The target is an HK97-gp10 family putative phage morphogenesis protein from Bacillales. Its binding site is a long hydrophobic groove, lined by helices and bordered by an exposed β-strand edge.

Target sequence: MGTDLRLDGMDSLMARLNALGQAANKVANQALNEAAEPLAEAMRNNVHVSTVEHQHIRDDIQTSRVKTSGTMRYVEVGPGKETAWRAKFLEFGHATVDGGQVPAYPFVEPAIREARDEVFERLAESLRRGLGL

Starting design, an 87-residue minibinder: MSRVLSPFNPGPEEREEILEEIRSIRNRRLRRLARRLLRQFEEANRRGGGIPGSDVYIVLPVNPAYIAFRAALDIIREEDEEDDDDD

Backbone model:
Amino acid sequence: MGTDLRLDGMDSLMARLNALGQAANKVANQALNEAAEPLAEAMRNNVHVSTVEHQHIRDDIQTSRVKTSGTMRYVEVGPGKETAWRAKFLEFGHATVDGGQVPAYPFVEPAIREARDEVFERLAESLRRGLGL
Amino acid sequence: MSRVLSPFNPGPEEREEILEEIRSIRNRRLRRLARRLLRQFEEANRRGGGIPGSDVYIVLPVNPAYIAFRAALDIIREEDEEDDDDD
């Protein structure tokens, strides 16, 4: 039964597999960059804009550079440092110093539901393209 | 965590499916290679750090080690099928 590979067939297979490993980090970076935009756009569309401060939050929504944690790579999508503290108050609401309450106007949470399918579709497409699958 | 979208990181159910795929490889050398690659992936994955949570932004992660392993397993299975077809 011819169930074993010849040595030269194994060398070719190992070279092909090594090329996948070498490409994976770059492909992951590209996939993250291509898939993040639907999240950013959903957030921008969801910002309740009634003030100039709200416009500033919307305009400050961005995708981070790719970050690494162990074997994982990730991006963060949302308001930058300049607006993040105000964005918390918009997302969750807050109490005022005199005991009043400002209601929540969530823009982050709904974006997850709205963009999830497109994000996963773009990730899968970018990964297939980058790995030549 | 509701603000983390993690589409391609295998859990216990996905691991069992992978083990079944490996068991179905007919060629002994290819099956042994697939087991080695799974072991290497799992060792690398144990060293991974946590993904930070956030109040106001969404975290979108990808696991390149899993992507490479998944693609490698698919290629190994294809090679195994081609050997069988050539017999």
């Amino acid at each position: 039964m011819g169930t074993d590979l010849r040595l030269d067939g194994m060398d070719s297979l190992m070279a092909r597999l090594n090329a996948l490993g070498q490409a994976a980090n770059k492909v992951a970076n590209q996939a993250l960059n291509e898939a993040a935009e639907p999240l950013a756009e959903a957030m921008r569309n969801n910002v309740h804009v009634s003030t100039v401060e709200h416009q500033h939050i919307r305009d400050d929504i961005q995708t981070s550079r790719v970050k690494t944690s162990g074997t994982m790579r990730y991006v963060e999508v949302g308001p930058g440092k300049e607006t993040a503290w105000r964005a918390k108050f918009l997302e969750f609401g807050h109490a005022t110093v005199d005991g009043g309450q400002v209601p929540a106007y969530p823009f982050v949470e709904p974006a997850i539901r709205e963009a999830r399918d497109e994000v996963f579709e773009r990730l899968a497409e970018s990964l297939r393209r980058g790995l030549g699958l | 965590m509701s603000r983390v979208l993690s589409p391609f990181n295998p859990g216990p159910e996905e691991r069992e499916e992978i083990l079944e795929e490996i068991r179905s490889i007919r060629n002994r050398r290819l099956r042994r290679l697939a087991r080695r690659l799974l072991r290497q992936f799992e060792e690398a994955n144990r060293r991974g750090g946590g993904i930070p949570g956030s109040d106001v932004y969404i975290v979108l992660p990808v696991n390149p080690a899993y992507i490479a392993f998944r693609a490698a397993l698919d290629i190994i299975r294809e090679e195994d099928e081609e050997d069988d077809d050539d017999d």

All structures and binding outcomes described here come from computational prediction, not from measurement.

The binder's strand, residues 58–63, pairs with the target backbone at R73, V75 and V77. Its N-terminal loop lies across target F120, L123 and L127, and its third helix follows target R16 to A24. Each mutant alters the binder and is compared with the working design, the best so far, which is initially the starting sequence.

The first mutant, A68I with A72L, is a poorer predicted binder. Both alanines only graze the target. Their replacements reach it, I68 at L20, G21 and A24 and L72 at L13 and L17, but binder P64, A71 and I75 each lose a contact. The added bulk may prop the third helix away from the surface.

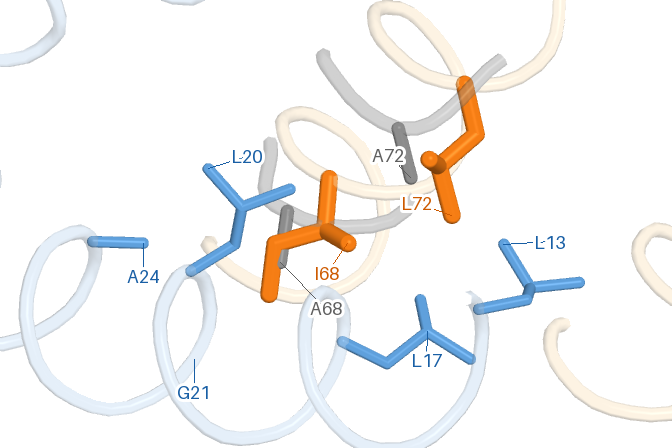
A68I and A72L beside target L13, L17, L20, G21 and A24, with old side chains in gray, new ones in orange and target residues in blue. These views use one predicted model apiece and draw its polar contacts as dashes; the text goes by what most predictions agree on, which may be fewer bonds.

D55L with N63F is expected to reduce affinity sharply. Binder D55 forms a salt bridge with target K88 and touches F92, while binder N63 rests against target M72. The mutant cannot be placed on the target with confidence, so there are no new contacts to explain the loss or assign it to either mutation.

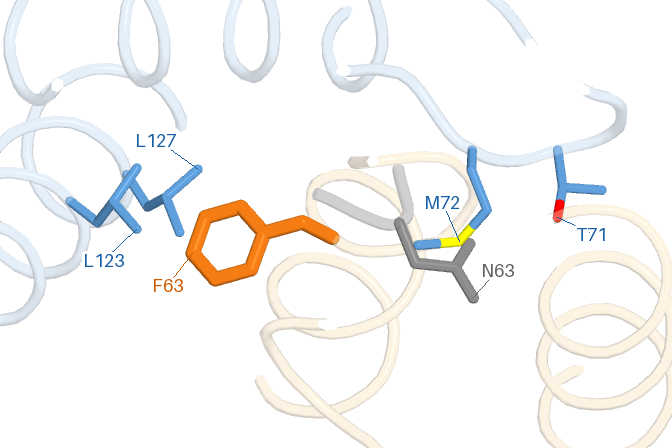
N63F, overlaid on the earlier design's pose, near target T71, M72, L123 and L127.

I51F with D55W is predicted to be neutral. Binder F51 keeps the isoleucine's contacts with target M72 and Y74 and adds S69. W55 still lies against target K88 and F92 but cannot form the salt bridge. That charge pair therefore seems dispensable, at least with a large aromatic in its place.

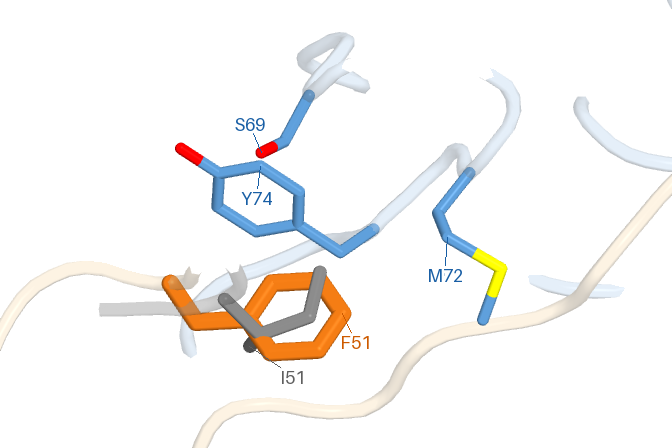
I51F with target S69, M72 and Y74.

With I58Y and V62F, computed binding goes down. Both binder positions point into the groove, and both keep their backbone hydrogen bonds. Y58 retains target L39 and I112 but loses M43 and V108, while F62 adds target L127 to A28 and L32. Binder R3 also loses its salt bridge to target E91. A rigid, polar-tipped ring may fit the pocket at 58 less well than isoleucine, though F62 could share the blame.

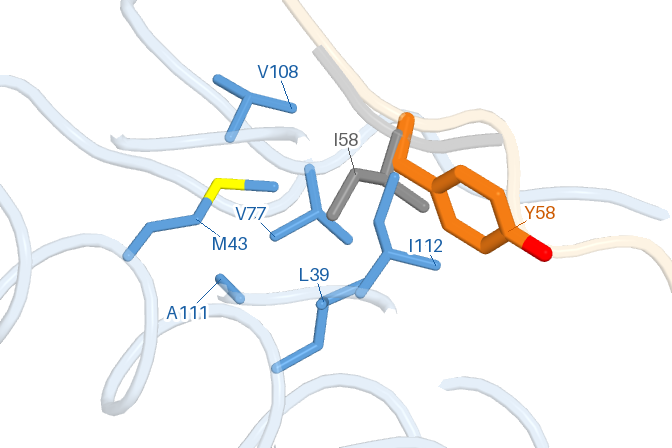
I58Y among target L39, M43, V77, V108, A111 and I112.

G49E with Y57F leaves predicted affinity about the same. Binder residue 49 hydrogen-bonds to target S69 through its backbone, which glutamate does too. F57 stays against target E76 but lacks the hydroxyl that bonded to it, suggesting that this bond contributes little.

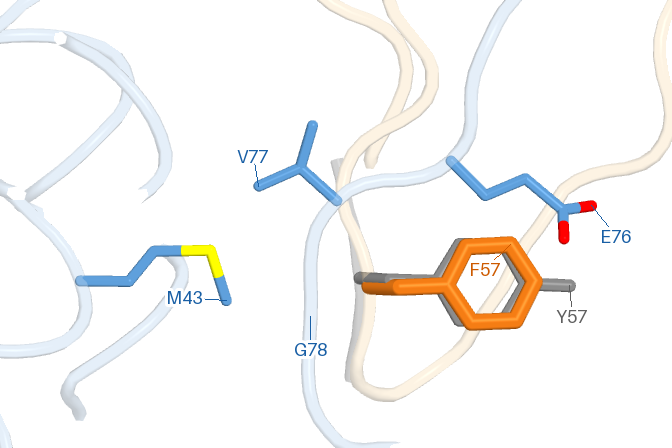
Y57F near target M43, E76, V77 and G78.

The mutant carrying I51L and I76P is predicted to be deleterious. Binder L51 keeps target Y74 but loses M72, and P76 gives up the isoleucine's contact with target L17. Binder L33 also leaves target M14. Proline lacks the amide hydrogen a helix needs, so a distorted third helix is a plausible cause, although the mutations are not tested apart.

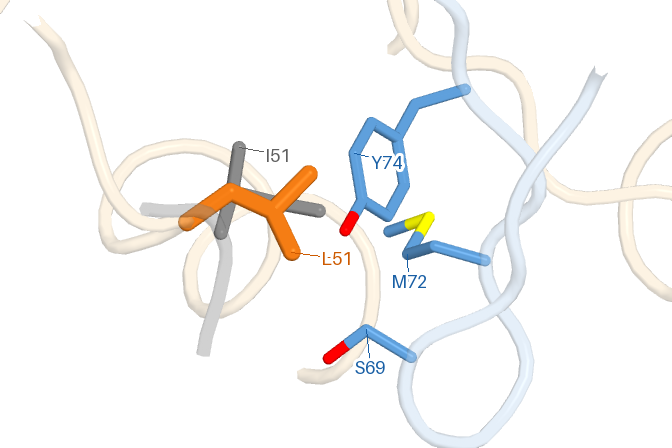
I51L beside target S69, M72 and Y74.

G49A with E78H makes no appreciable difference to computed binding. Binder A49 preserves the backbone bond to target S69. Binder E78 only skims target R16, and H78 has no consistent partner, so there appears to be little to lose here.

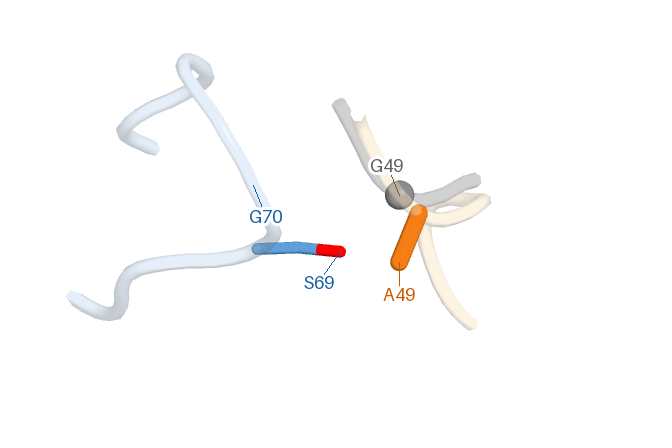
G49A next to target S69 and G70.

G49P with Y57M is expected to be neutral. Even proline at binder 49 keeps the S69 bond, and its ring meets target S69 and G70. M57 trades the hydrogen bond to target E76 for contact along E76 to P79, while binder P52 slips off target Y74. Both mutated positions look permissive.

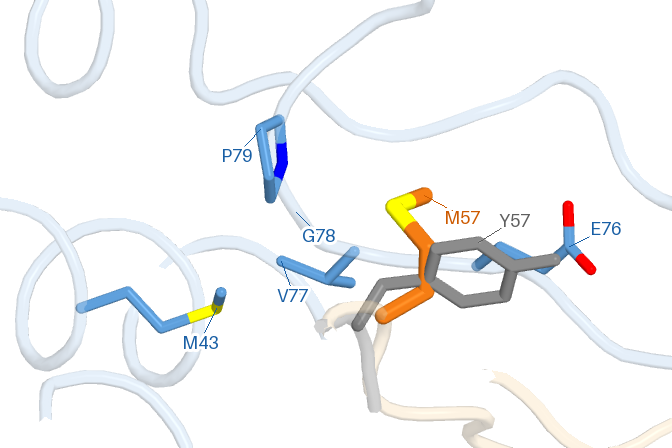
Y57M with target M43 and E76 through P79.

For L60F with E79L, predicted binding holds steady. In the middle of the groove, binder F60 keeps target L32, A35, A36, V75 and V119 and exchanges L39 for L123. On the third helix, L79 swaps a salt bridge with target R16 for contact with L13, while binder I75 and I76 lose target L17. Gains and losses may cancel, but the groove can evidently accommodate a ring at 60.

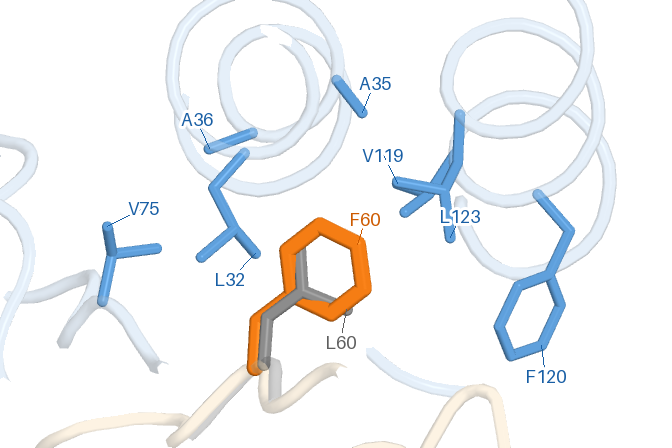
L60F surrounded by target L32, A35, A36, V75, V119, F120 and L123.

V56I with P64A is a better predicted binder and becomes the working design. Binder I56 keeps the valine's contacts with target P79, A87 and K88 and extends to E91. Binder P64 lies against target A24, N25, A28 and R73, whereas A64 gives up that packing and forms a backbone hydrogen bond with target T71. Removing proline frees an amide at the start of the third helix, which probably allows this bond. The fuller pocket and the new bond could each contribute.

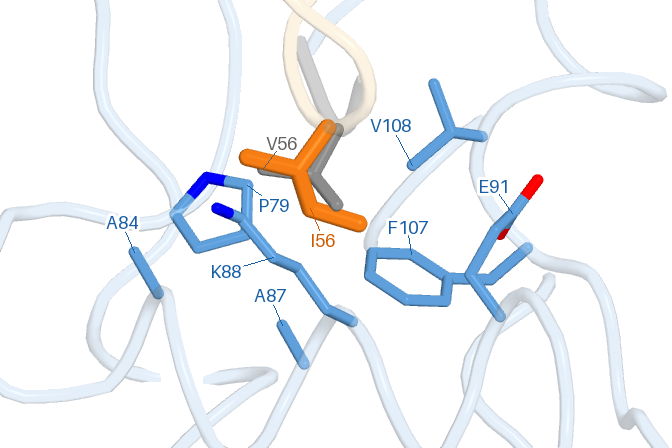
V56I among target P79, A84, A87, K88, E91, F107 and V108.

Computed binding goes down steeply with L33K and V59I. Binder I59 touches target Y74 just as valine does, but K33 moves from target M14 to M10. Farther away, binder R3 loses target E91 and V108, and binder N45 loses its hydrogen bond to target T71. A charge on this methionine-rich patch is the likelier culprit, though neither mutation is isolated.

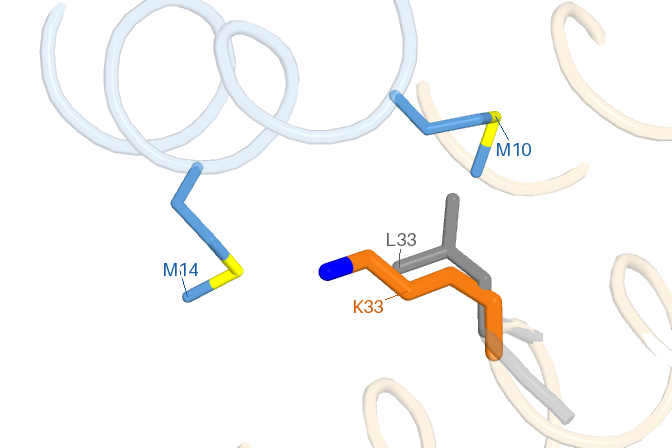
L33K near target M10 and M14, with the old binder overlaid on the new pose.

A44E with I75L has little effect on predicted affinity. Binder residue 44 only brushes target T71, as either alanine or glutamate. L75 keeps the isoleucine's contacts with target R16 and L17 and adds L20, so either aliphatic shape seems to serve.

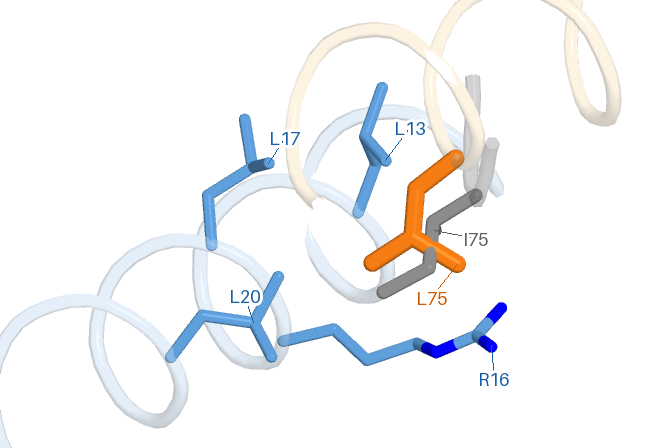
I75L against target L13, R16, L17 and L20.

P61A with A65G is expected to enhance affinity, and both mutations join V56I and P64A in the working design. In the binder strand, A61 contacts target Y74 where proline touched M72. G65 replaces the alanine's contact with target T71 with a backbone hydrogen bond to it. Binder F41 now meets T71 too, and binder I56 reaches target F107. Alanine probably suits the strand better than proline, and glycine may let the backbone approach T71 more closely, but their shares are unknown.

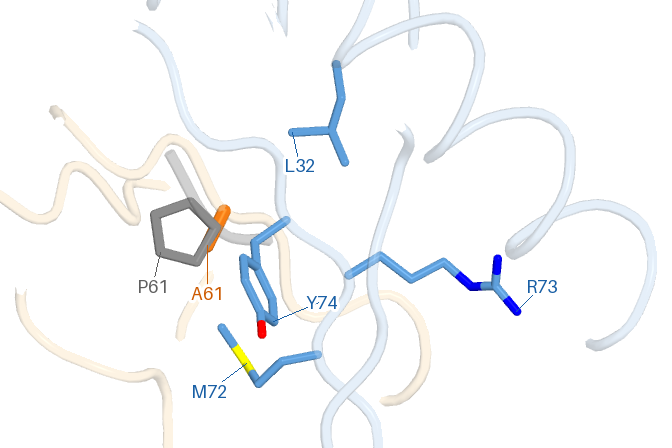
P61A near target L32, M72, R73 and Y74.

Pairing R3Y with I75L is predicted to be neutral. Binder R3 forms salt bridges with target E91 and E109 and touches V108. Y3 instead hydrogen-bonds to E91 and lies over V108, E109 and I112, apparently making up for the lost charge. Binder L75 adds target L13 and L20, again without computed benefit.

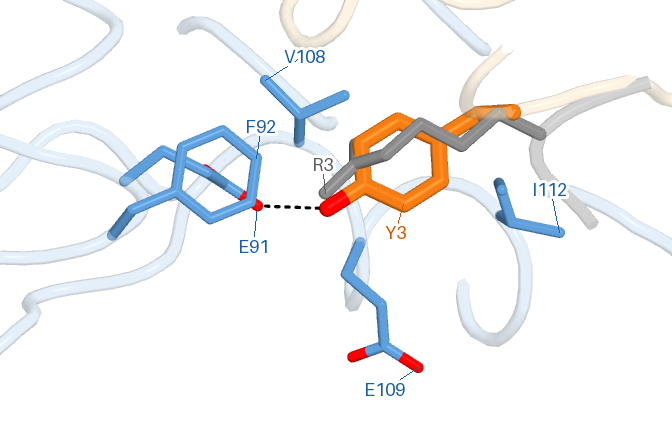
R3Y with target E91, F92, V108, E109 and I112.

N45T with Y57F is neither a better nor a poorer predicted binder. Binder T45 loses the asparagine's hydrogen bond to target T71. F57 loses the tyrosine's bond, now made to the backbone of target P79, and keeps contact with E76 and G78. Neither side-chain bond seems essential, perhaps because water competes for them.

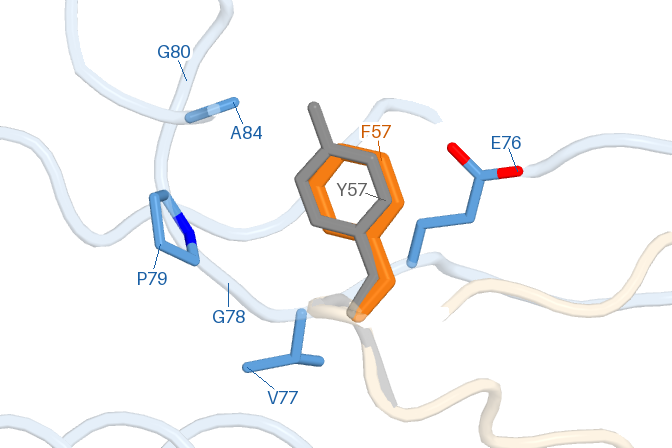
Y57F alongside target E76 through G80 and A84.

L33F with A64G is expected to reduce affinity. Binder F33 spreads from target M14 onto L13 and L17, while binder R29 loses target M10. G64 retains the backbone bond to target T71 but loses the alanine's contact with R73, and binder F41 and V62 lose target T71 and A28, respectively. The ring may crowd its patch, or a second glycine beside G65 may loosen the start of the helix.

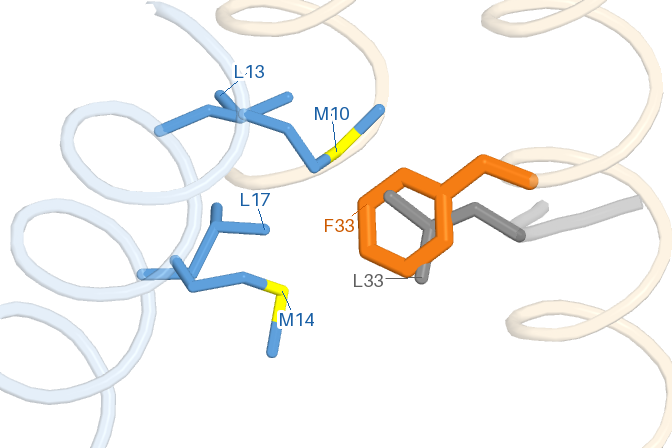
L33F against target M10, L13, M14 and L17.

The best design overall carries V56I, P61A, P64A and A65G. It is a far better predicted binder than the start, and its interface is modelled with confidence.

Final sequence: MSRVLSPFNPGPEEREEILEEIRSIRNRRLRRLARRLLRQFEEANRRGGGIPGSDIYIVLAVNAGYIAFRAALDIIREEDEEDDDDD

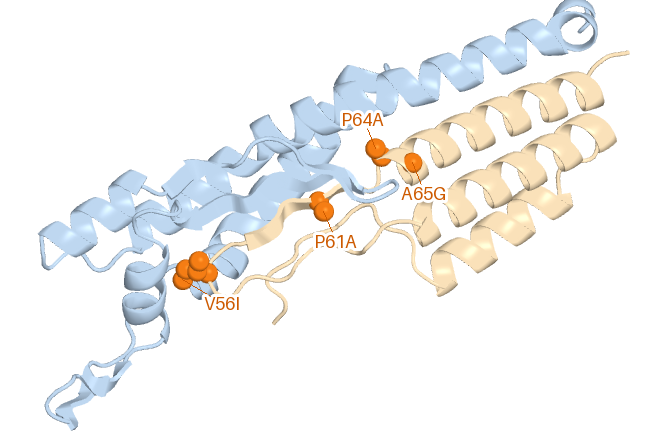
The final complex, with the target in pale blue, the binder in pale orange and the side chains that differ from the start as orange spheres.

Against this target, the predictions favor a strand that pairs with R73, V75 and V77 and fills the groove with hydrophobic side chains. That means isoleucine at binder 56 and 58, leucine or phenylalanine at 60, and valine at 62. They also favor small, non-proline residues around the strand-to-helix junction, with binder A61 in the strand and A64 and G65 bonding to the backbone of target T71. On the flanks, the favored design keeps binder L5, P7 and F8 over target F120 to L127, binder L33 on target M14, and aliphatic residues at 75 and 76 against target L17.

Binder 49 and 57 accept varied side chains, and the salt bridges from binder 3, 55 and 79 appear replaceable. The changes to avoid are lysine or phenylalanine at 33, aromatics at 58 and 62, extra bulk at 68 and 72, glycine at 64, proline at 76, and D55L combined with N63F. Each is seen only in a double mutant, so these warnings are firmer for the pairs tested than for any single mutation.